A glutamate on a helix sits at the heart of this site on a bacterial DUF5659 domain-containing protein, where it meets charged, backbone and nonpolar groups of a nanobody. All structures and binding effects here are computed predictions, not measurements.

Target sequence: MKKENFKEITDKDLMVFLVAKGLKIVKIKKDPERNRSLVYFNDTAELENAVLAYTNKEEINYGDYIAAEKRVKTLLSMQKMN

Starting nanobody: QLQLVESGGGLVQPGGSLRLSCAASGFDFSEYAMAWVRQPHGKGLEYIATISSDGYITWYSDSVKGRFTISRDNAKNTLYLQMNSLKPEDTAMYYCARLRLEINQLQINYKGQGTQVTVSS

Numbering is sequential along each chain, not by an antibody scheme. The glutamate is the target's Glu48, and its helix continues through Asn49, Leu52, Ala53 and Asn56. Nearby, the target's Lys7 lies on a strand that leads into a loop carrying Thr10 and Asp11. Each design mutates the running best, initially the starting nanobody.

## Design 1: Y32W+I57M

The binder's Tyr32 has no steady contact, while its Ile57 rests against the target's Asn49, Leu52 and Ala53. With tryptophan and methionine in their places, predicted binding is far worse than for the running best. No reliable pose emerges, so neither mutation can be singled out.

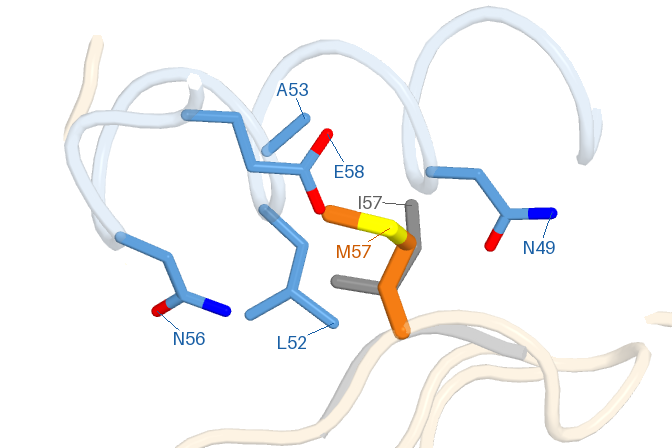
I57M overlaid on the earlier pose near target Asn49, Leu52 and Ala53, with the old side chain gray, the new one orange and target residues blue. In every panel, a dashed line is a polar contact in that particular model; a bond that most other predictions lack is treated as absent in the text.

## Design 2: I51H+R100H

The binder's Ile51 grazes target Leu52, and its Arg100 forms salt bridges with target Asp43 and Glu48, close to the like-charged Lys7. Following I51H+R100H, the binder is expected to bind far less tightly. Its placement is uncertain, but the shorter, mostly neutral histidine probably cannot maintain those bridges.

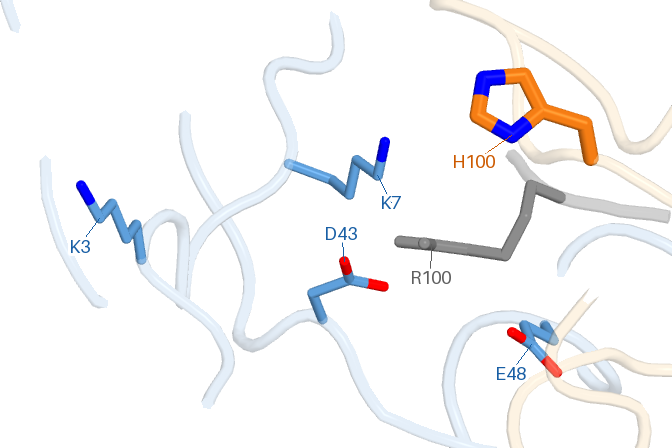
R100H with target Lys7, Asp43 and Glu48.

## Design 3: Y32D+L101Y

The binder's Tyr32 lacks a steady partner. Its Leu101 nestles among target Lys7, Leu47, Glu48 and Val51, with backbone hydrogen bonds to Lys7 and Glu48. Carrying both mutations, the modelled binder engages less readily. No dependable pose results, though tyrosine may be too bulky for leucine's niche.

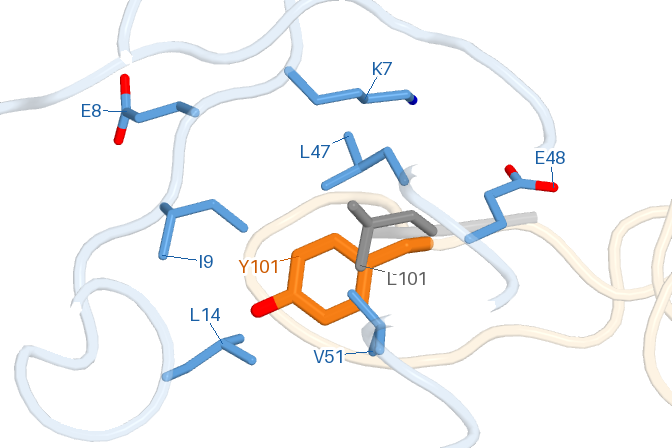
L101Y overlaid on the earlier pose among target Lys7, Leu47, Glu48 and Val51.

## Design 4: D28I+S53Y

The binder's Asp28 makes no lasting contact, whereas its Ser53 hydrogen-bonds to target Asn49 through backbone and side chain. Against the running best, this pair is predicted to be worse. The new contacts are unclear, but losing serine's hydrogen bond may contribute.

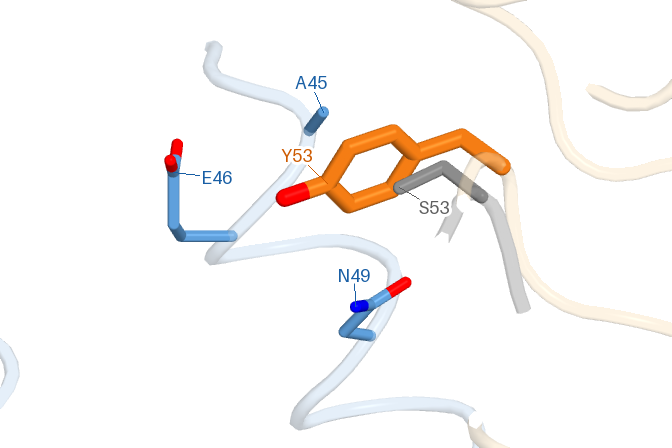
S53Y beside target Ala45, Glu46 and Asn49.

## Design 5: Y32E+L99Y

Of the binder's Tyr32 and Leu99, only the leucine brushes the target, at Glu48. After these mutations, computed binding is much weaker. The pose is unresolved, and such sparse original contacts do not explain the loss.

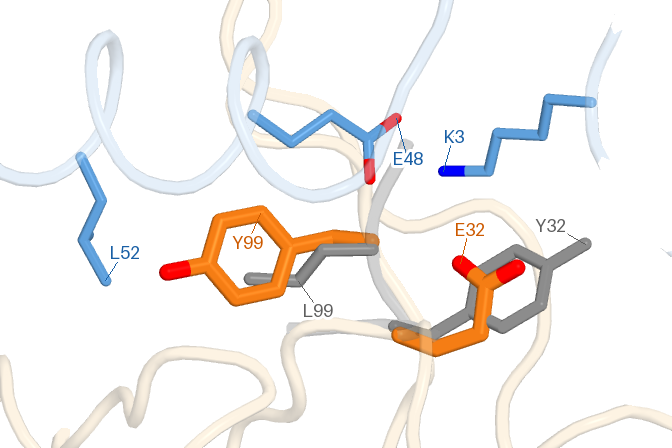
Y32E+L99Y overlaid on the earlier pose with target Lys3, Glu48 and Leu52.

## Design 6: S53R+T58R

Arginines replace the binder's Ser53, which hydrogen-bonds to target Asn49, and its Thr58, whose backbone bonds to target Asn56. The binder is predicted to engage about as readily as before, and the running best stays.

The pose shifts. Binder Arg53 forms salt bridges with target Asp43 and Glu48, lies against Ala45 and Glu48, and makes a backbone hydrogen bond to Glu48. Binder Asp54 now bonds to target Asn49 and binder Asn104 leans on target Thr10, but binder Arg58 only skims target Asn56. Gains and losses plausibly cancel.

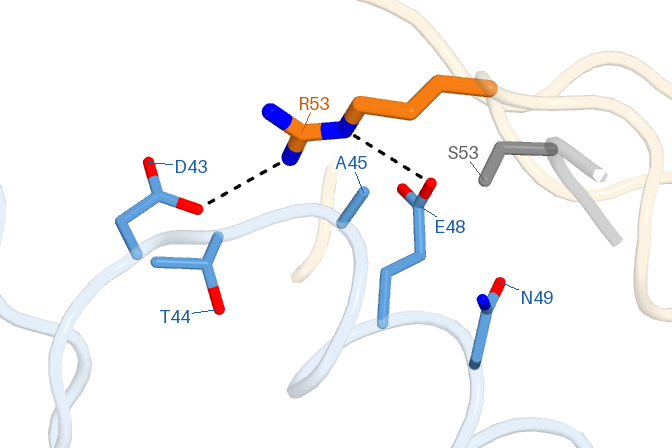
S53R with target Asp43, Ala45, Glu48 and Asn49.

## Design 7: T58I+I103D

The binder's Thr58 holds target Asn56 by a backbone hydrogen bond, and its Ile103 has no steady contact. T58I+I103D is predicted to bind better and becomes the running best.

Binder Ile58 keeps the bond, which needs no particular side chain. Binder Asp103 finds no partner, but its neighbour Glu102 gains a salt bridge with target Lys7. The loop may settle differently, though either mutation could be responsible.

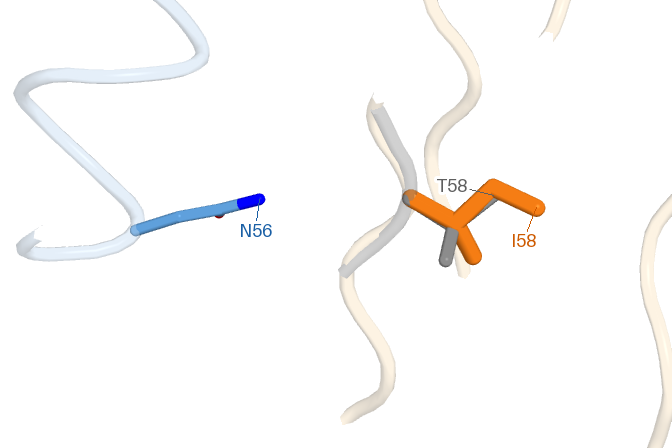
T58I beside target Asn56.

## Design 8: E31L+N104H

The binder's Glu31 just reaches target Ala45. Its Asn104 hydrogen-bonds to the backbone of target Thr10 and Asp11 and to the Thr10 side chain, while resting on Asp11. Following both mutations, much looser binding is expected. No pose is trustworthy, but a histidine ring probably cannot reproduce the amide's bonding geometry.

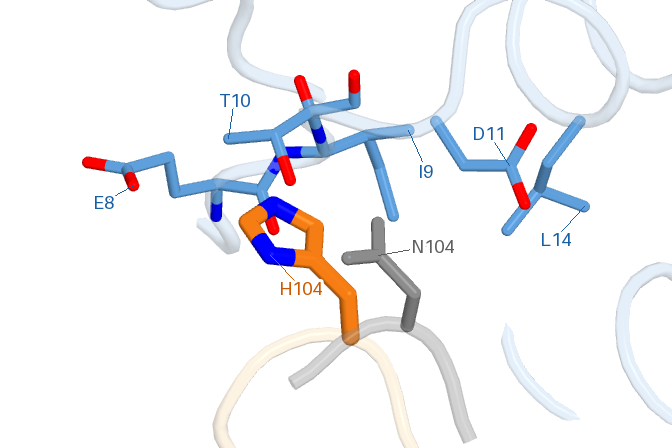
N104H overlaid on the earlier pose near target Thr10 and Asp11.

## Design 9: S52Y+S53G

Both binder serines meet target Asn49, Ser52 by packing and Ser53 by hydrogen bonds. With tyrosine and glycine there, the modelled binder attaches far less readily. Its position is uncertain. Tyrosine may crowd the helix, while glycine removes a hydroxyl and may loosen the loop.

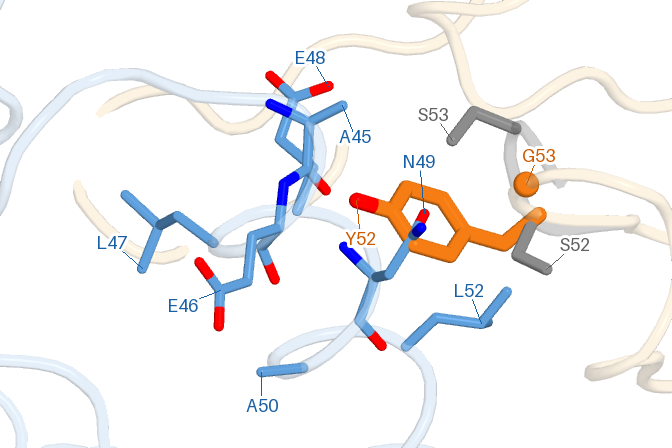
S52Y+S53G overlaid on the earlier pose with target Glu48, Asn49 and Leu52.

## Design 10: S53V+N104H

The binder's Ser53 bonds to target Asn49, and its Asn104 to target Thr10 and Asp11. The prediction for this pair is far worse than for the running best. No clear pose forms. Histidine recurs from design 8, which casts suspicion on it, although valine also sacrifices a hydroxyl.

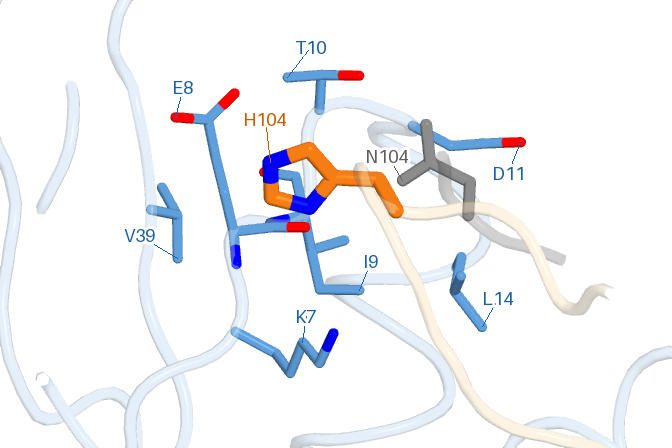
N104H overlaid on the earlier pose beside target Ile9, Thr10 and Asp11.

## Design 11: I58S+N104R

The binder's Ile58 bonds through its backbone to target Asn56, while its Asn104 grips the target's Thr10 and Asp11. After I58S+N104R, the binder is expected to hold far less tightly. The new contacts cannot be assigned. Serine can in principle keep a backbone bond, so the long arginine seems the likelier cause.

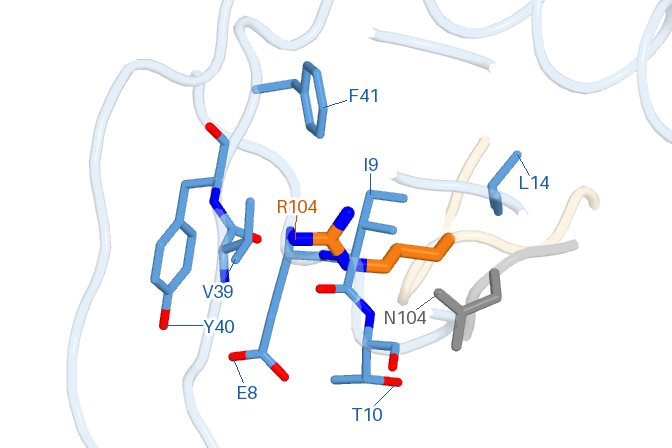
N104R overlaid on the earlier pose near target Ile9, Thr10 and Val39.

## Design 12: I57L+I58T

The binder's Ile57 covers target Asn49, Leu52 and Ala53, and its Ile58 bonds to target Asn56. With leucine at 57 and threonine back at 58, the binder is predicted to engage much less readily. No convincing pose appears. Leucine branches farther from the backbone than isoleucine and may fit differently, and the reversion may undo part of the gain in design 7.

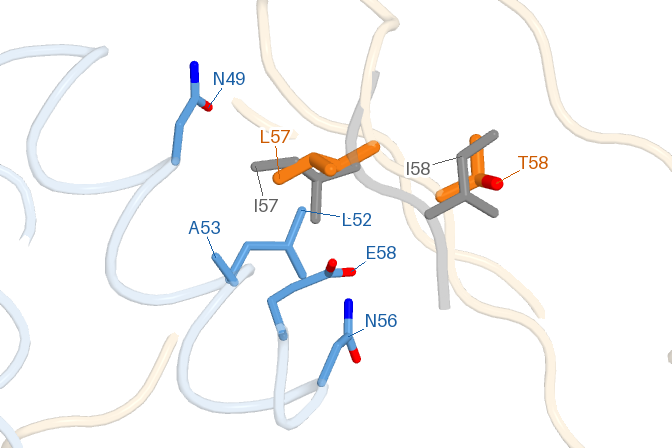
I57L+I58T with target Asn49, Leu52, Ala53 and Asn56.

## Design 13: S52M+S53N

Methionine and asparagine replace the binder serines that face target Asn49. Computed binding falls far below that of the running best. The pose is undetermined, but together with design 9 this suggests little room at binder position 52.

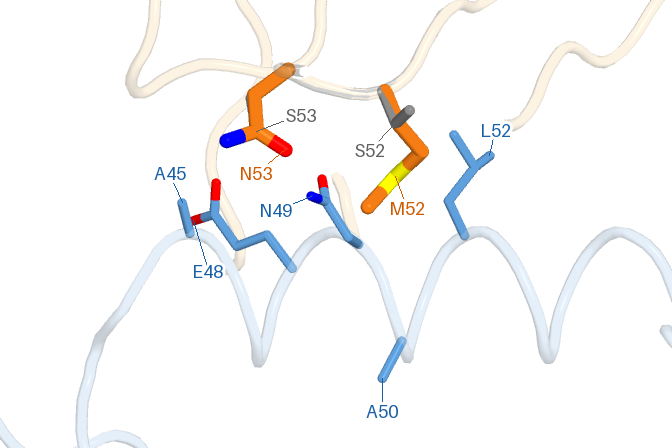
S52M+S53N overlaid on the earlier pose near target Ala45, Glu48 and Asn49.

## Design 14: W59N+R100E

The binder's Trp59 lies against target Asn56, and its Arg100 pairs with target Asp43 and Glu48. Following these mutations, far weaker binding is predicted. No reliable complex emerges. Glutamate would probably repel the acidic patch, and asparagine offers much less packing surface than tryptophan.

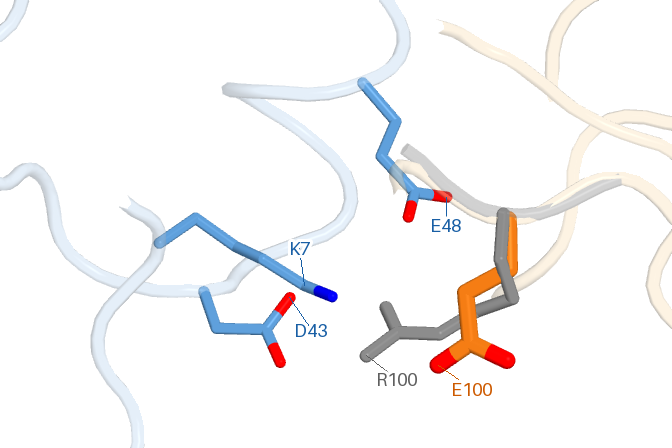
R100E overlaid on the earlier pose with target Lys7, Asp43 and Glu48.

## Design 15: I57T+E102R

The binder's Ile57 touches target Asn49, Leu52 and Ala53, and its Glu102 forms a salt bridge with target Lys7. With both mutations, the modelled binder engages more readily and becomes the running best.

Binder Thr57, branched like isoleucine, keeps target Leu52 and Ala53 but loses Asn49. Binder Arg102 has no steady partner. These contacts do not explain the gain, but the bridge to target Lys7 appears dispensable.

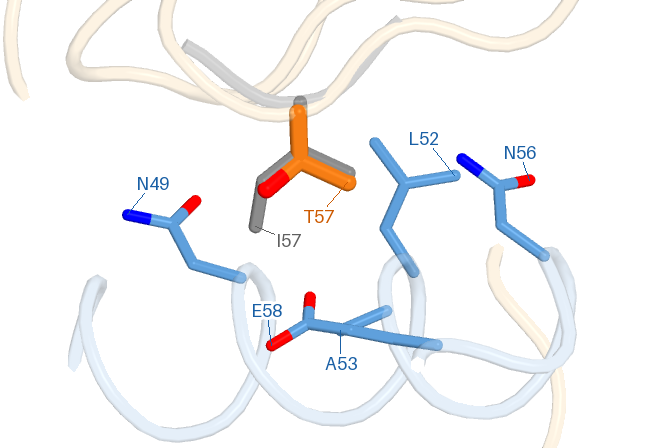
I57T beside target Asn49, Leu52 and Ala53.

## Design 16: S53D+N104Y

The binder's Ser53 bonds to target Asn49. Its Asn104 bonds to target Thr10 and Asp11 and by now also touches Leu14. Relative to the running best, the pair is predicted to be far worse. The geometry is unresolved, but tyrosine may be too large for the amide's place, and aspartate brings negative charge toward an acidic surface.

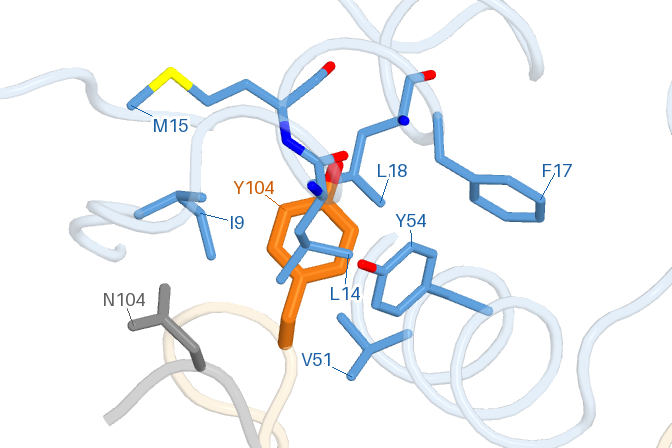
N104Y overlaid on the earlier pose among target Ile9, Leu14, Leu18 and Val51.

## Design 17: A33V+T57I

The binder's Ala33 has no steady contact, and its Thr57 sits on target Leu52 and Ala53. Following A33V+T57I, the binder is expected to bind more tightly, and both mutations are kept.

Binder Val33 reaches target Glu48, binder Ile57 regains target Asn49, and binder Leu106 adds contact with target Val51. Fuller packing along the helix is the likely reason, though neither mutation is tested alone.

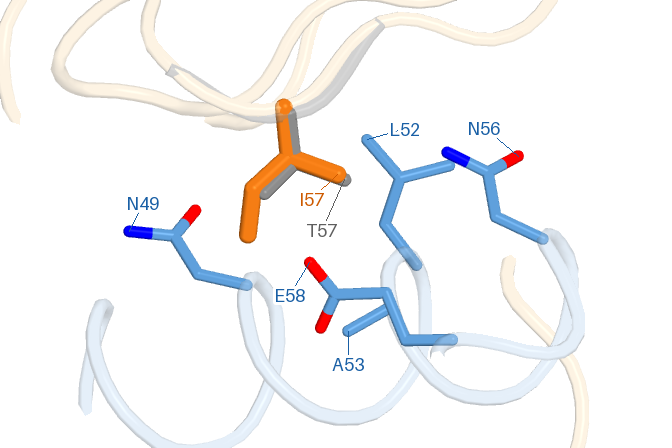
T57I beside target Asn49, Leu52 and Ala53.

## What the predictions favor

Design 17 is the overall best, with far better predicted binding than the start and a confidently modelled interface. Its net mutations are A33V+T58I+E102R+I103D.

Final nanobody: QLQLVESGGGLVQPGGSLRLSCAASGFDFSEYVMAWVRQPHGKGLEYIATISSDGYIIWYSDSVKGRFTISRDNAKNTLYLQMNSLKPEDTAMYYCARLRLRDNQLQINYKGQGTQVTVSS

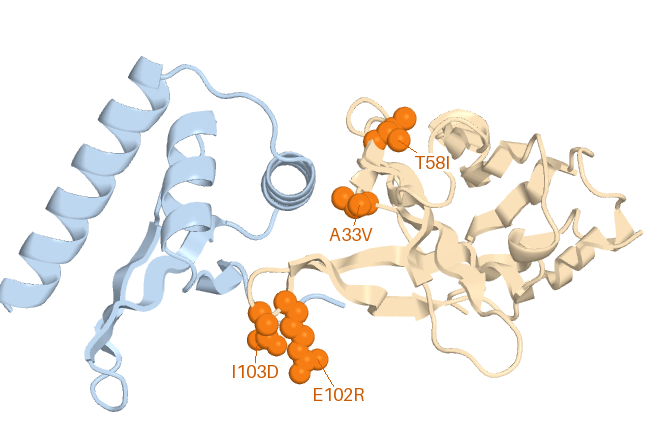
The final complex, with the target pale blue, the binder pale orange and side chains that differ from the start as orange spheres.

The predictions favor a binder that surrounds the target's Glu48. Binder Arg100 supplies a long, positive side chain for that residue and target Asp43, while binder Val33, Leu101 and Leu106 supply aliphatic packing. Leu101 also links the target's strand and helix through backbone hydrogen bonds, and the compact amide of binder Asn104 suits the target loop at Thr10 and Asp11.

Along the helix, the models favor small serines at binder positions 52 and 53 facing target Asn49, although arginine at 53 is tolerated in one shifted pose. Binder position 57 suits isoleucine or threonine, which joins binder Thr50 against target Leu52. The backbone of binder Ile58 and the broad ring of Trp59 meet target Asn56.

Because the mutations come in pairs, the cautions are inferences. The predictions argue against bulk at binder positions 52 and 101, losing the positive charge at 100, and rings or long side chains at 104. They also disfavor every design that replaces the binder's Tyr32, even though it makes no steady contact with the target.